Mutating a nanobody against a bleomycin resistance protein

Target, the bleomycin resistance protein from Rhodobacterales: MRLGRATPILRMFDEGKAREFYVDWLQFKVQFEHRFGANMPLYLGLVRDDLELHLSEHHGDTTPGTRVRLAVDGIHAFYDDIASRRYAFLRPGAPQKQEWGEWDLTLTDPFGNKLTFYENMQ

Starting nanobody: QVQLVESGGGSVQAGGSLRLSCAASGYTSSIKVMGWFRQAPGKEREGVAALLISIGSTYYADSVKGRFTVSLDNAKNTVYLQMNSLKPEDTALYYCAAVTSFTTSSEYHEENYYWGQGTQVTVSA

A model of the two together, with the target as the first chain:
């Protein structure tokens, strides 16, 4: 038996703002989406490389304002990539060196969720 | 191939309760969502409640929140709709629906769902 990767479920409140942040800026791809009826909440499956995240409009699926830590191989290249594109509401700062031996970069999405991308120092 | 059979409809006075059942058969391992729609005379069909099976999440139309509860018995492949505090406005033909695939390009495609035959719920004043 072996435990595998986590798939965080993050709260979203607006489909358009979610797509602008996660798809247009951060270049996640929509792996799947589901809305049971036109009047029902949306659920999105997002993927980039090996990273999978889900977004839900439903209050029962997750707590808003959650932080997740996301491992990155090549965090400075990741920063260069996202900095090369414009996002209307945020410009990211460069990765920060931390005393405990990592570089990290935190992005806050339109809903208050915090994505802390990190890479351990050699 | 999924077949859905509804039961539990009927007539009740306002304030009453009913429990609908929907038994799934066939290739049930492919089902990702089960839930309920309803259609009142002269109105468009609307989603009522749904259960996303992989994580057990339940979703409700605003008009039924706090009054209706969707649940699943995995051993029987049966979804239930417990309807409490019924109102005359809840009078409709209730349909069970099952979804076996998600899409990457559109909100939903009801014509691609599996549908039950419908069960009538009538709530008198």
């Amino acid at each position: 038996m072996r435990l595998g990767r986590a798939t965080p479920i993050l709260r979203m409140f607006d489909e358009g703002k979610a797509r602008e942040f996660y798809v247009d800026w951060l270049q996640f791809k929509v792996q799947f989406e589901h809305r049971f009826g036109a009047n029902m909440p949306l659920y999105l499956g997002l993927v980039r490389d090996d990273l999978e995240l889900h977004l839900s409009e439903h209050h029962g699926d997750t707590t808003p304002g959650t932080r997740v830590r996301l491992a990155v191989d090549g965090i400075h290249a990741f920063y260069d990539d996202i900095a090369s594109r414009r996002y209307a509401f945020l410009r990211p700062g460069a990765p920060q060196k931390q005393e405990w031996g990592e570089w990290d970069l935190t992005l806050t999405d339109p809903f208050g969720n915090k994505l802390t991308f990190y890479e351990n120092m050699q | 191939q999924v077949q859905l059979v509804e039961s539990g409809g009927g007539s009740v006075q306002a304030g009453g309760s009913l429990r609908l059942s929907c038994a799934a058969s066939g290739y049930t391992s492919s089902i990702k969502v089960m839930g309920w729609f309803r259609q009142a005379p002269g109105k468009e069909r609307e989603g009522v409640a749904a259960l996303l099976i992989s994580i057990g999440s339940t979703y409700y139309a605003d008009s039924v929140k706090g009054r209706f509860t969707v649940s699943l018995d995995n051993a029987k492949n049966t979804v239930y709709l417990q309807m409490n505090s019924l109102k005359p406005e809840d009078t409709a033909l209730y349909y069970c629906a099952a979804v076996t695939s998600f899409t990457t390009s559109s909100e939903y495609h009801e014509e691609n769902y599996y549908w039950g035959q419908g069960t009538q719920v009538t709530v008198s004043a």

The site runs along a target strand (V30 to H34), through a loop (R35 to P41), and on to Y43, S56, H58 and D61. Numbering is sequential along each chain, with no antibody scheme. All structures and binding outcomes here are computed, and none rests on a measurement.

Trial 1. The binder takes S to Q at position 57 (CDR2) and A to L at 97 (CDR3). S57 hydrogen-bonds to target D61, and A97 lies against target F36. The predicted outcome for binding is a large loss against the starting design. No reliable pose emerges. Both side chains grow, so crowding is plausible at either position.

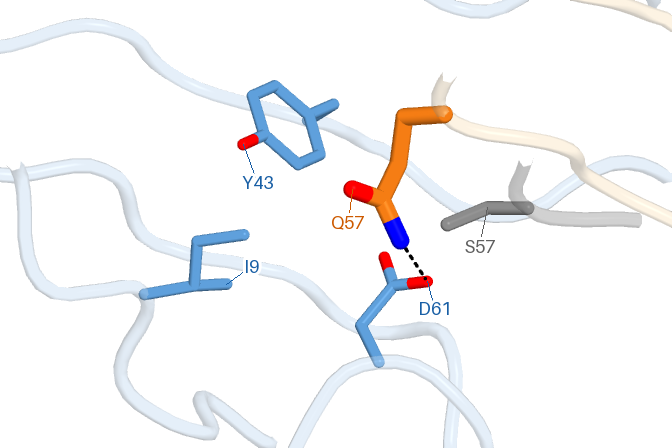
S to Q at 57 near target I9, Y43 and D61, with the old side chain gray, the new one orange and target residues blue. Throughout, dashed lines are the polar contacts of just the one model drawn; only those that persist from model to model count as bonds in the text.

Trial 2. The mutations are G to M at position 35 (CDR1) and T to R at 58 (CDR2). G35 grazes target F36, and the T58 backbone hydrogen-bonds to target H58. The variant's predicted grip is far looser than before, and its placement is uncertain. Methionine may fill space that F36 needs, though the arginine could also contribute.

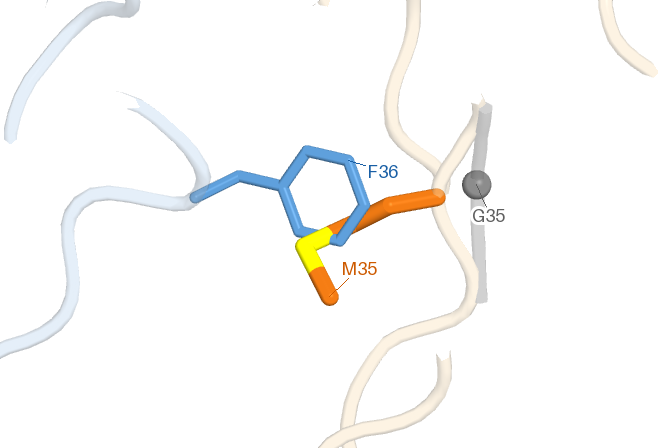
G to M at 35 near target F36, with the variant overlaid on the earlier pose.

Trial 3. The binder takes T to D at position 58 and F to V at 102 (CDR3). T58 makes its backbone bond to target H58, and F102 rests on target F32 and H34. This variant is predicted to bind about as well as the best design so far. Both positions keep their contacts, suggesting that 102 needs no ring. Hydrogen bonds from binder S106 to target E33 and binder Y113 to target R35 disappear.

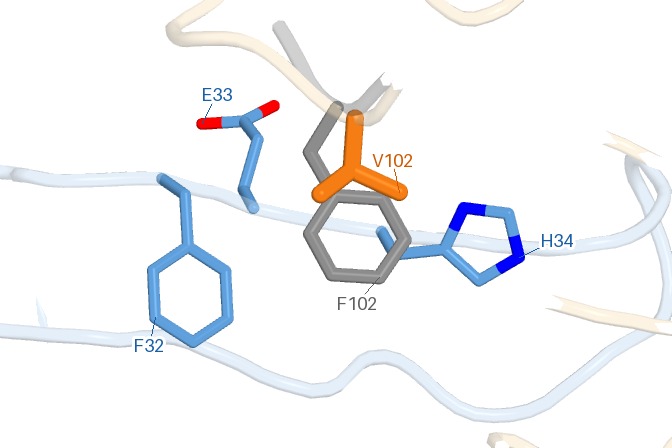
F to V at 102 near target F32, E33 and H34.

Trial 4. The mutations are G to F at position 35, which skims target F36, and T to N at 58, whose backbone bonds to target H58. The predicted outcome is a large loss, with no dependable pose. Since 58 accepts the similarly sized aspartate, bulk at 35 is the likelier cause.

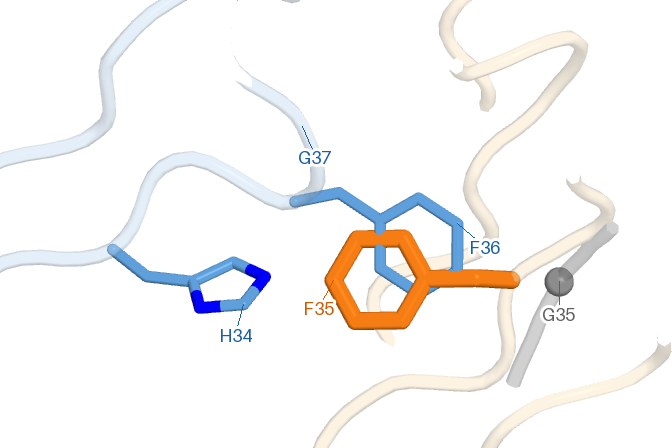
G to F at 35 near target H34, F36 and G37, with the variant overlaid on the earlier pose.

Trial 5. The binder takes V to W at position 33 (CDR1) and Y to I at 108 (CDR3). V33 touches target H34 and F36, and Y108 covers target G37 and A38. The modelled grip is looser than before. Both replacements keep those partners and binder Y113 gains target H34, but binder A97 loses F36. The tryptophan may nudge F36 out of its seat.

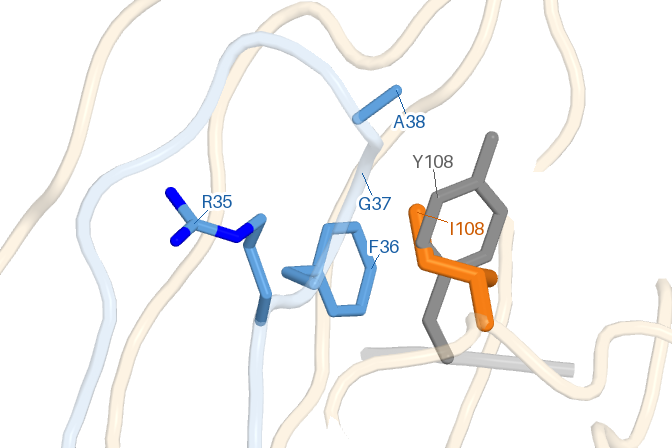
Y to I at 108 near target R35, F36, G37 and A38.

Trial 6. The mutations are S to G at position 57, which hydrogen-bonds to target D61, and F to L at 102, which lies on target F32 and H34. The variant is predicted to be about as effective a binder as the best design so far. G57 hardly reaches D61, L102 keeps both partners, and binder Y59 gains target Y43. The serine's bond appears dispensable, or its loss is offset.

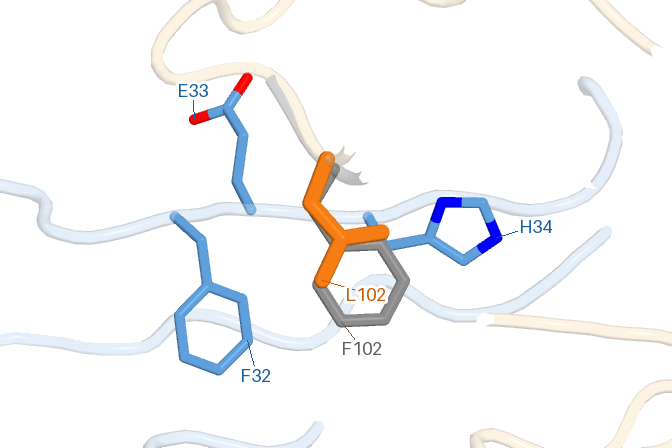
F to L at 102 near target F32, E33 and H34.

Trial 7. The binder takes T to Y at position 58 and F to L at 102. The old residues supply the backbone bond to target H58 and packing against target F32 and H34. The predicted outcome is an improvement, and both mutations are carried forward. Those contacts persist, and binder Y59 again gains target Y43. Trial 6 shows that gain too, so the contacts leave the improvement unexplained.

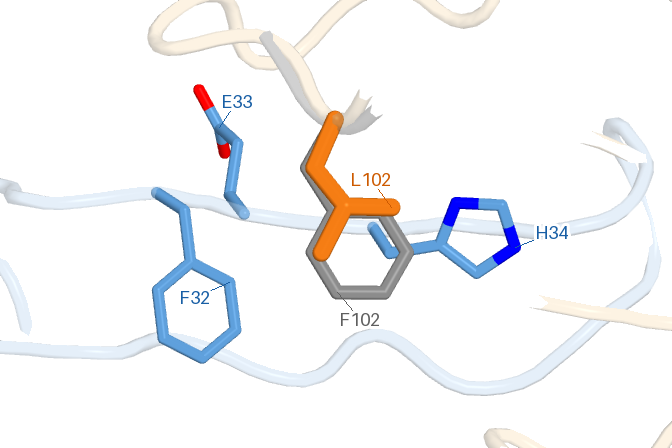
F to L at 102 beside target F32, E33 and H34.

Trial 8. The mutations are A to I at position 50 (CDR2) and S to Y at 105 (CDR3). A50 sits against target F36, while S105 only brushes target E33. The predicted grip is much looser than before, and the model finds no settled pose. A branched side chain at 50 probably takes room from F36.

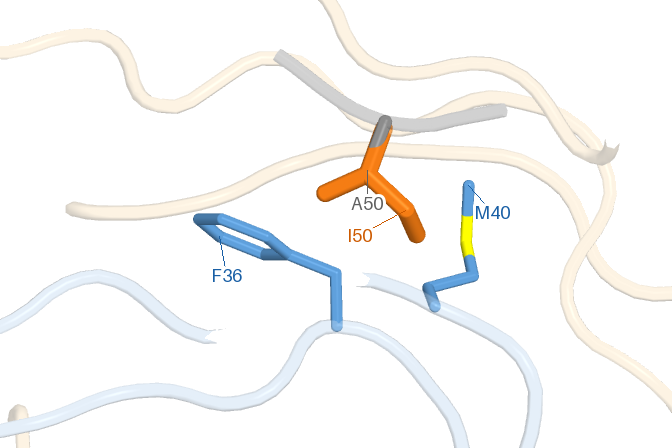
A to I at 50 near target F36 and M40.

Trial 9. The binder takes L to P at position 102 and T to D at 104 (CDR3). L102 contacts target F32 and H34, and T104 skims target V30, Q31 and E33. This variant is a weaker predicted binder than the best design so far. P102 holds no stable contact, D104 just grazes E33, and binder A97 loses target F36. Proline may distort the loop, and aspartate may be repelled by E33.

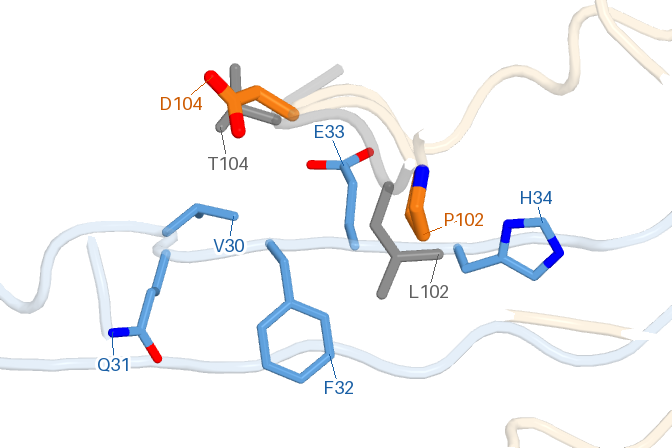
L to P at 102 and T to D at 104 along target V30 to H34.

Trial 10. The mutations are T to K at position 103 (CDR3) and S to Y at 105. T103 pairs backbone to backbone with target E33, which S105 lightly touches. The predicted outcome is essentially no change. K103 keeps the pairing without forming a salt bridge, and Y105 stays peripheral. This tolerance of Y105 points to I50 as the problem in trial 8.

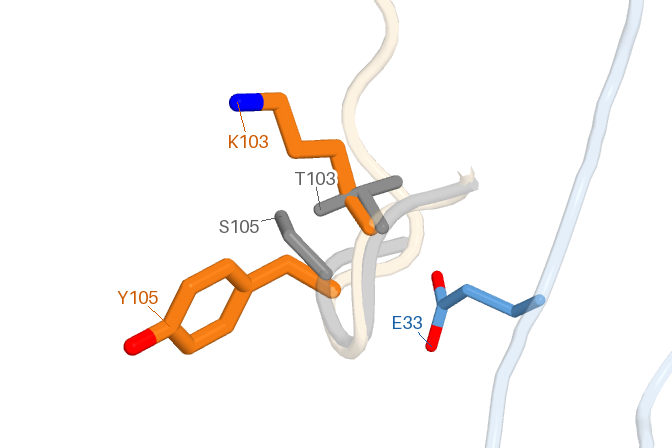
T to K at 103 and S to Y at 105 near target E33.

Trial 11. The binder takes Y to D at position 58 and T to S at 103. Their backbones hydrogen-bond to target H58 and E33, respectively. The computed grip is about as tight as before, so Y58 and T103 stay. Both bonds survive, as expected of contacts made by the main chain.

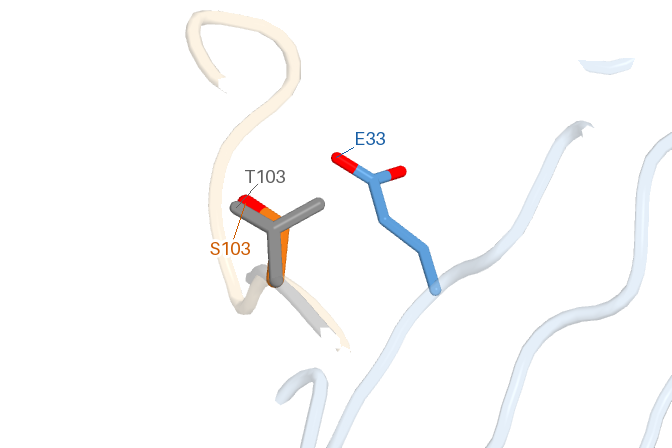
T to S at 103 near target E33.

Trial 12. The mutations are Y to R at position 59 (CDR2) and S to N at 105. Y59 rests on target P41, Y43 and H58, and S105 grazes target E33. The variant is a stronger predicted binder than the best design so far, and both mutations are kept. R59 retains the packing and adds hydrogen bonds to target S56 and the P41 backbone, plus a salt bridge to target D61. Binder L52 gains target H34, and the binder Y60 backbone bonds to H58. N105 remains marginal, so the arginine's polar contacts are the likelier explanation.

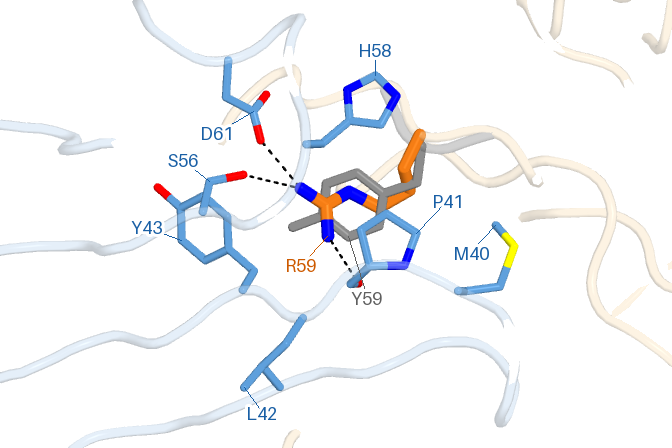
Y to R at 59 among target P41, Y43, S56, H58 and D61.

Trial 13. The binder takes S to K at position 106 and E to R at 107, both in CDR3 and both in faint contact with target E33. The predicted outcome is little or no change. K106 lies against target R19, bringing positive charges together, and R107 makes no lasting contact. The added packing may offset the repulsion.

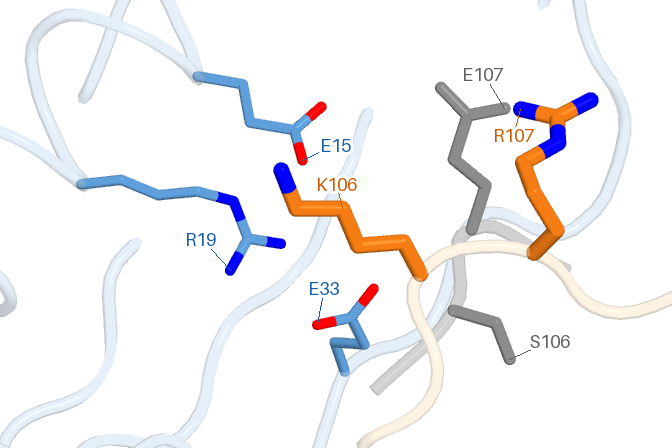
S to K at 106 and E to R at 107 near target E15, R19 and E33.

Trial 14. The mutations are L to K at position 52 (CDR2) and L to F at 102. L52 touches target H34 and Y43, and L102 touches target F32 and H34. The predicted grip is far looser than before, with no trustworthy pose. F102 is compatible with the starting interface, so suspicion falls on lysine bringing a charge between two target rings.

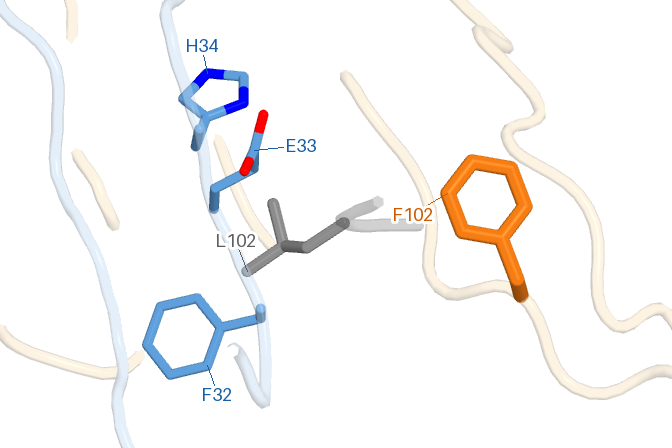
L to F at 102 near target F32, E33 and H34, with the variant overlaid on the earlier pose.

Trial 15. The binder takes I to Y at position 55 (CDR2) and E to T at 107. I55 contacts target F32 and Y43, while E107 skims target E33. This variant is predicted to bind more weakly than the best design so far. Y55 keeps F32 but trades Y43 for target H54, binder L52 loses target H34, and T107 stays at the edge. The tyrosine may be too long for the isoleucine's place.

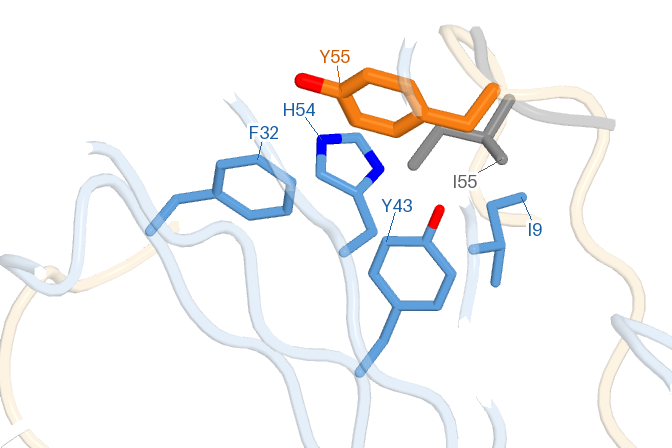
I to Y at 55 near target I9, F32, Y43 and H54.

Trial 16. The mutations are A to G at position 50, which meets target F36, and L to R at 102, which meets target F32 and H34. The predicted outcome is a large loss, and the pose shifts. G50 scarcely reaches F36, and R102 instead pairs its backbone with target Q31. Binder K32, I55 and Y113 gain contacts, but binder V33, F37 and G47 lose theirs with target F36, G37 and N39, respectively. Removing nonpolar packing at either position could let the binder slide.

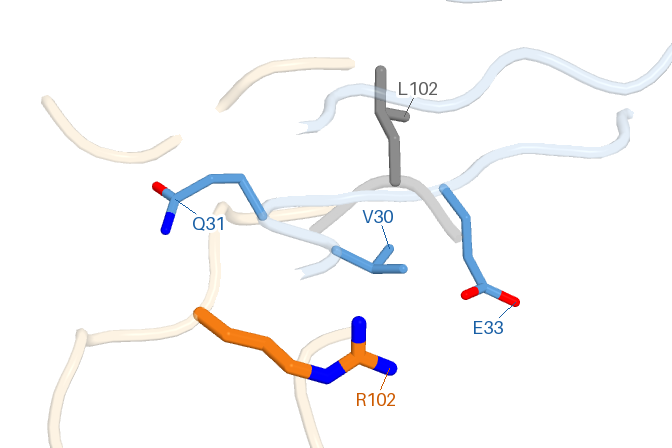
L to R at 102 near target V30, Q31 and E33, with the old binder overlaid on the new pose.

Trial 17. The binder takes I to K at position 55 and Y to A at 58. I55 lies on target F32 and Y43, and the Y58 backbone bonds to target H58. The modelled grip is much looser than before. K55 swaps Y43 for target H54, A58 loses the backbone bond, and binder R59 loses its hydrogen bonds to target P41 and S56. CDR2 seems to be unseated, and either mutation could be responsible.

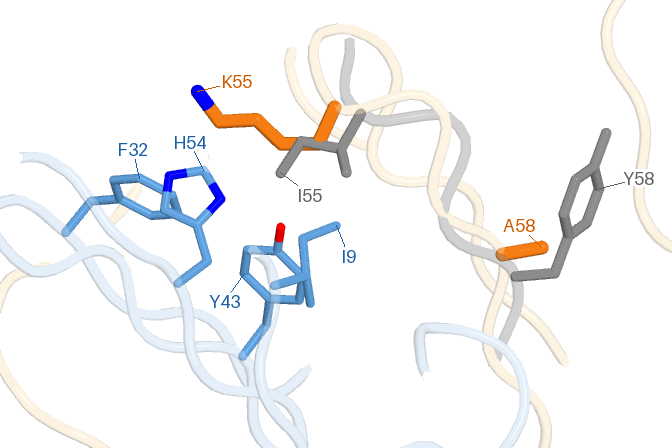
I to K at 55 near target I9, F32, Y43 and H54.

Trial 18. The mutations are Y to D at position 58 and R to H at 59. Y58 makes the backbone bond to target H58. R59 packs against target P41, Y43 and H58, hydrogen-bonds to P41 and S56, and forms a salt bridge with D61. The variant is a stronger predicted binder than the best design so far, and both mutations are kept. D58 preserves the backbone bond, while H59 keeps the packing and hydrogen-bonds to D61. Histidine may fit more compactly, but the contacts alone do not account for the gain.

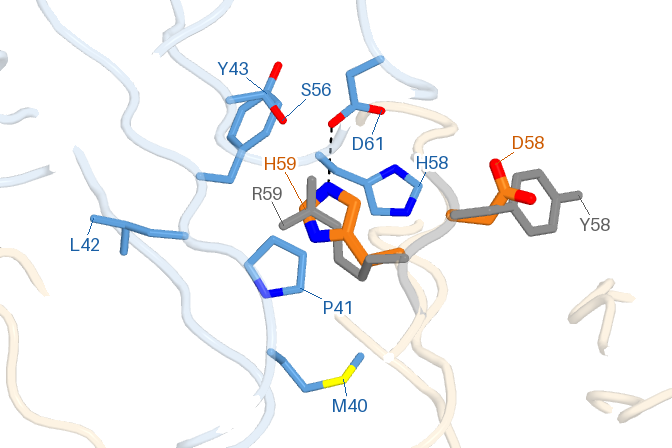
R to H at 59 and Y to D at 58 near target P41, Y43, S56, H58 and D61.

The trial 18 design is the best overall. It carries D58, H59, L102 and N105, has a confidently modelled interface, and is predicted to bind far better than the start.

Final nanobody: QVQLVESGGGSVQAGGSLRLSCAASGYTSSIKVMGWFRQAPGKEREGVAALLISIGSDHYADSVKGRFTVSLDNAKNTVYLQMNSLKPEDTALYYCAAVTSLTTNSEYHEENYYWGQGTQVTVSA

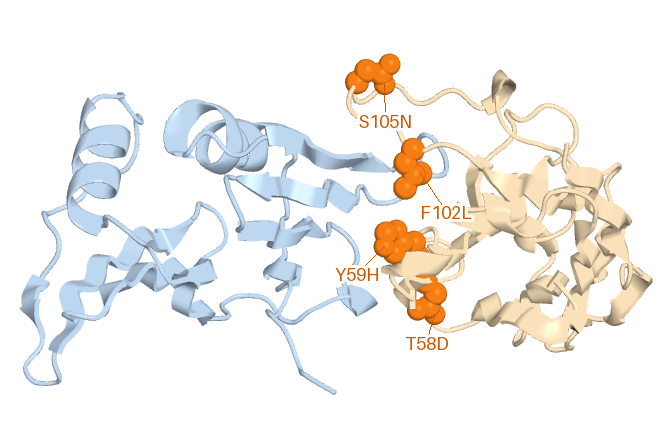
The final complex, with the target pale blue, the binder pale orange and side chains that differ from the start as orange spheres.

The predictions favor a snug seat for target F36, formed by binder V33, F37, A50, A97, V99, Y108 and Y113. They favor keeping G35, A50 and A97 small, although glycine at 50 may be too little. Against target F32, H34 and Y43, they favor aliphatic side chains at binder 52, 55 and 102. Binder 59 does best with a residue that can both pack against target P41, Y43 and H58 and bond to D61, such as histidine or arginine.

Backbone hydrogen bonds from binder 47 to target N39, 58 and 60 to H58, and 103 to E33 complete the interface. Positions 58 and 103 accept several side chains while those bonds hold, and 105 to 107 appear permissive. Judging from these paired mutations, the predictions argue against added bulk around F36, lysine at 52 or 55, tyrosine at 55, and proline or arginine at 102.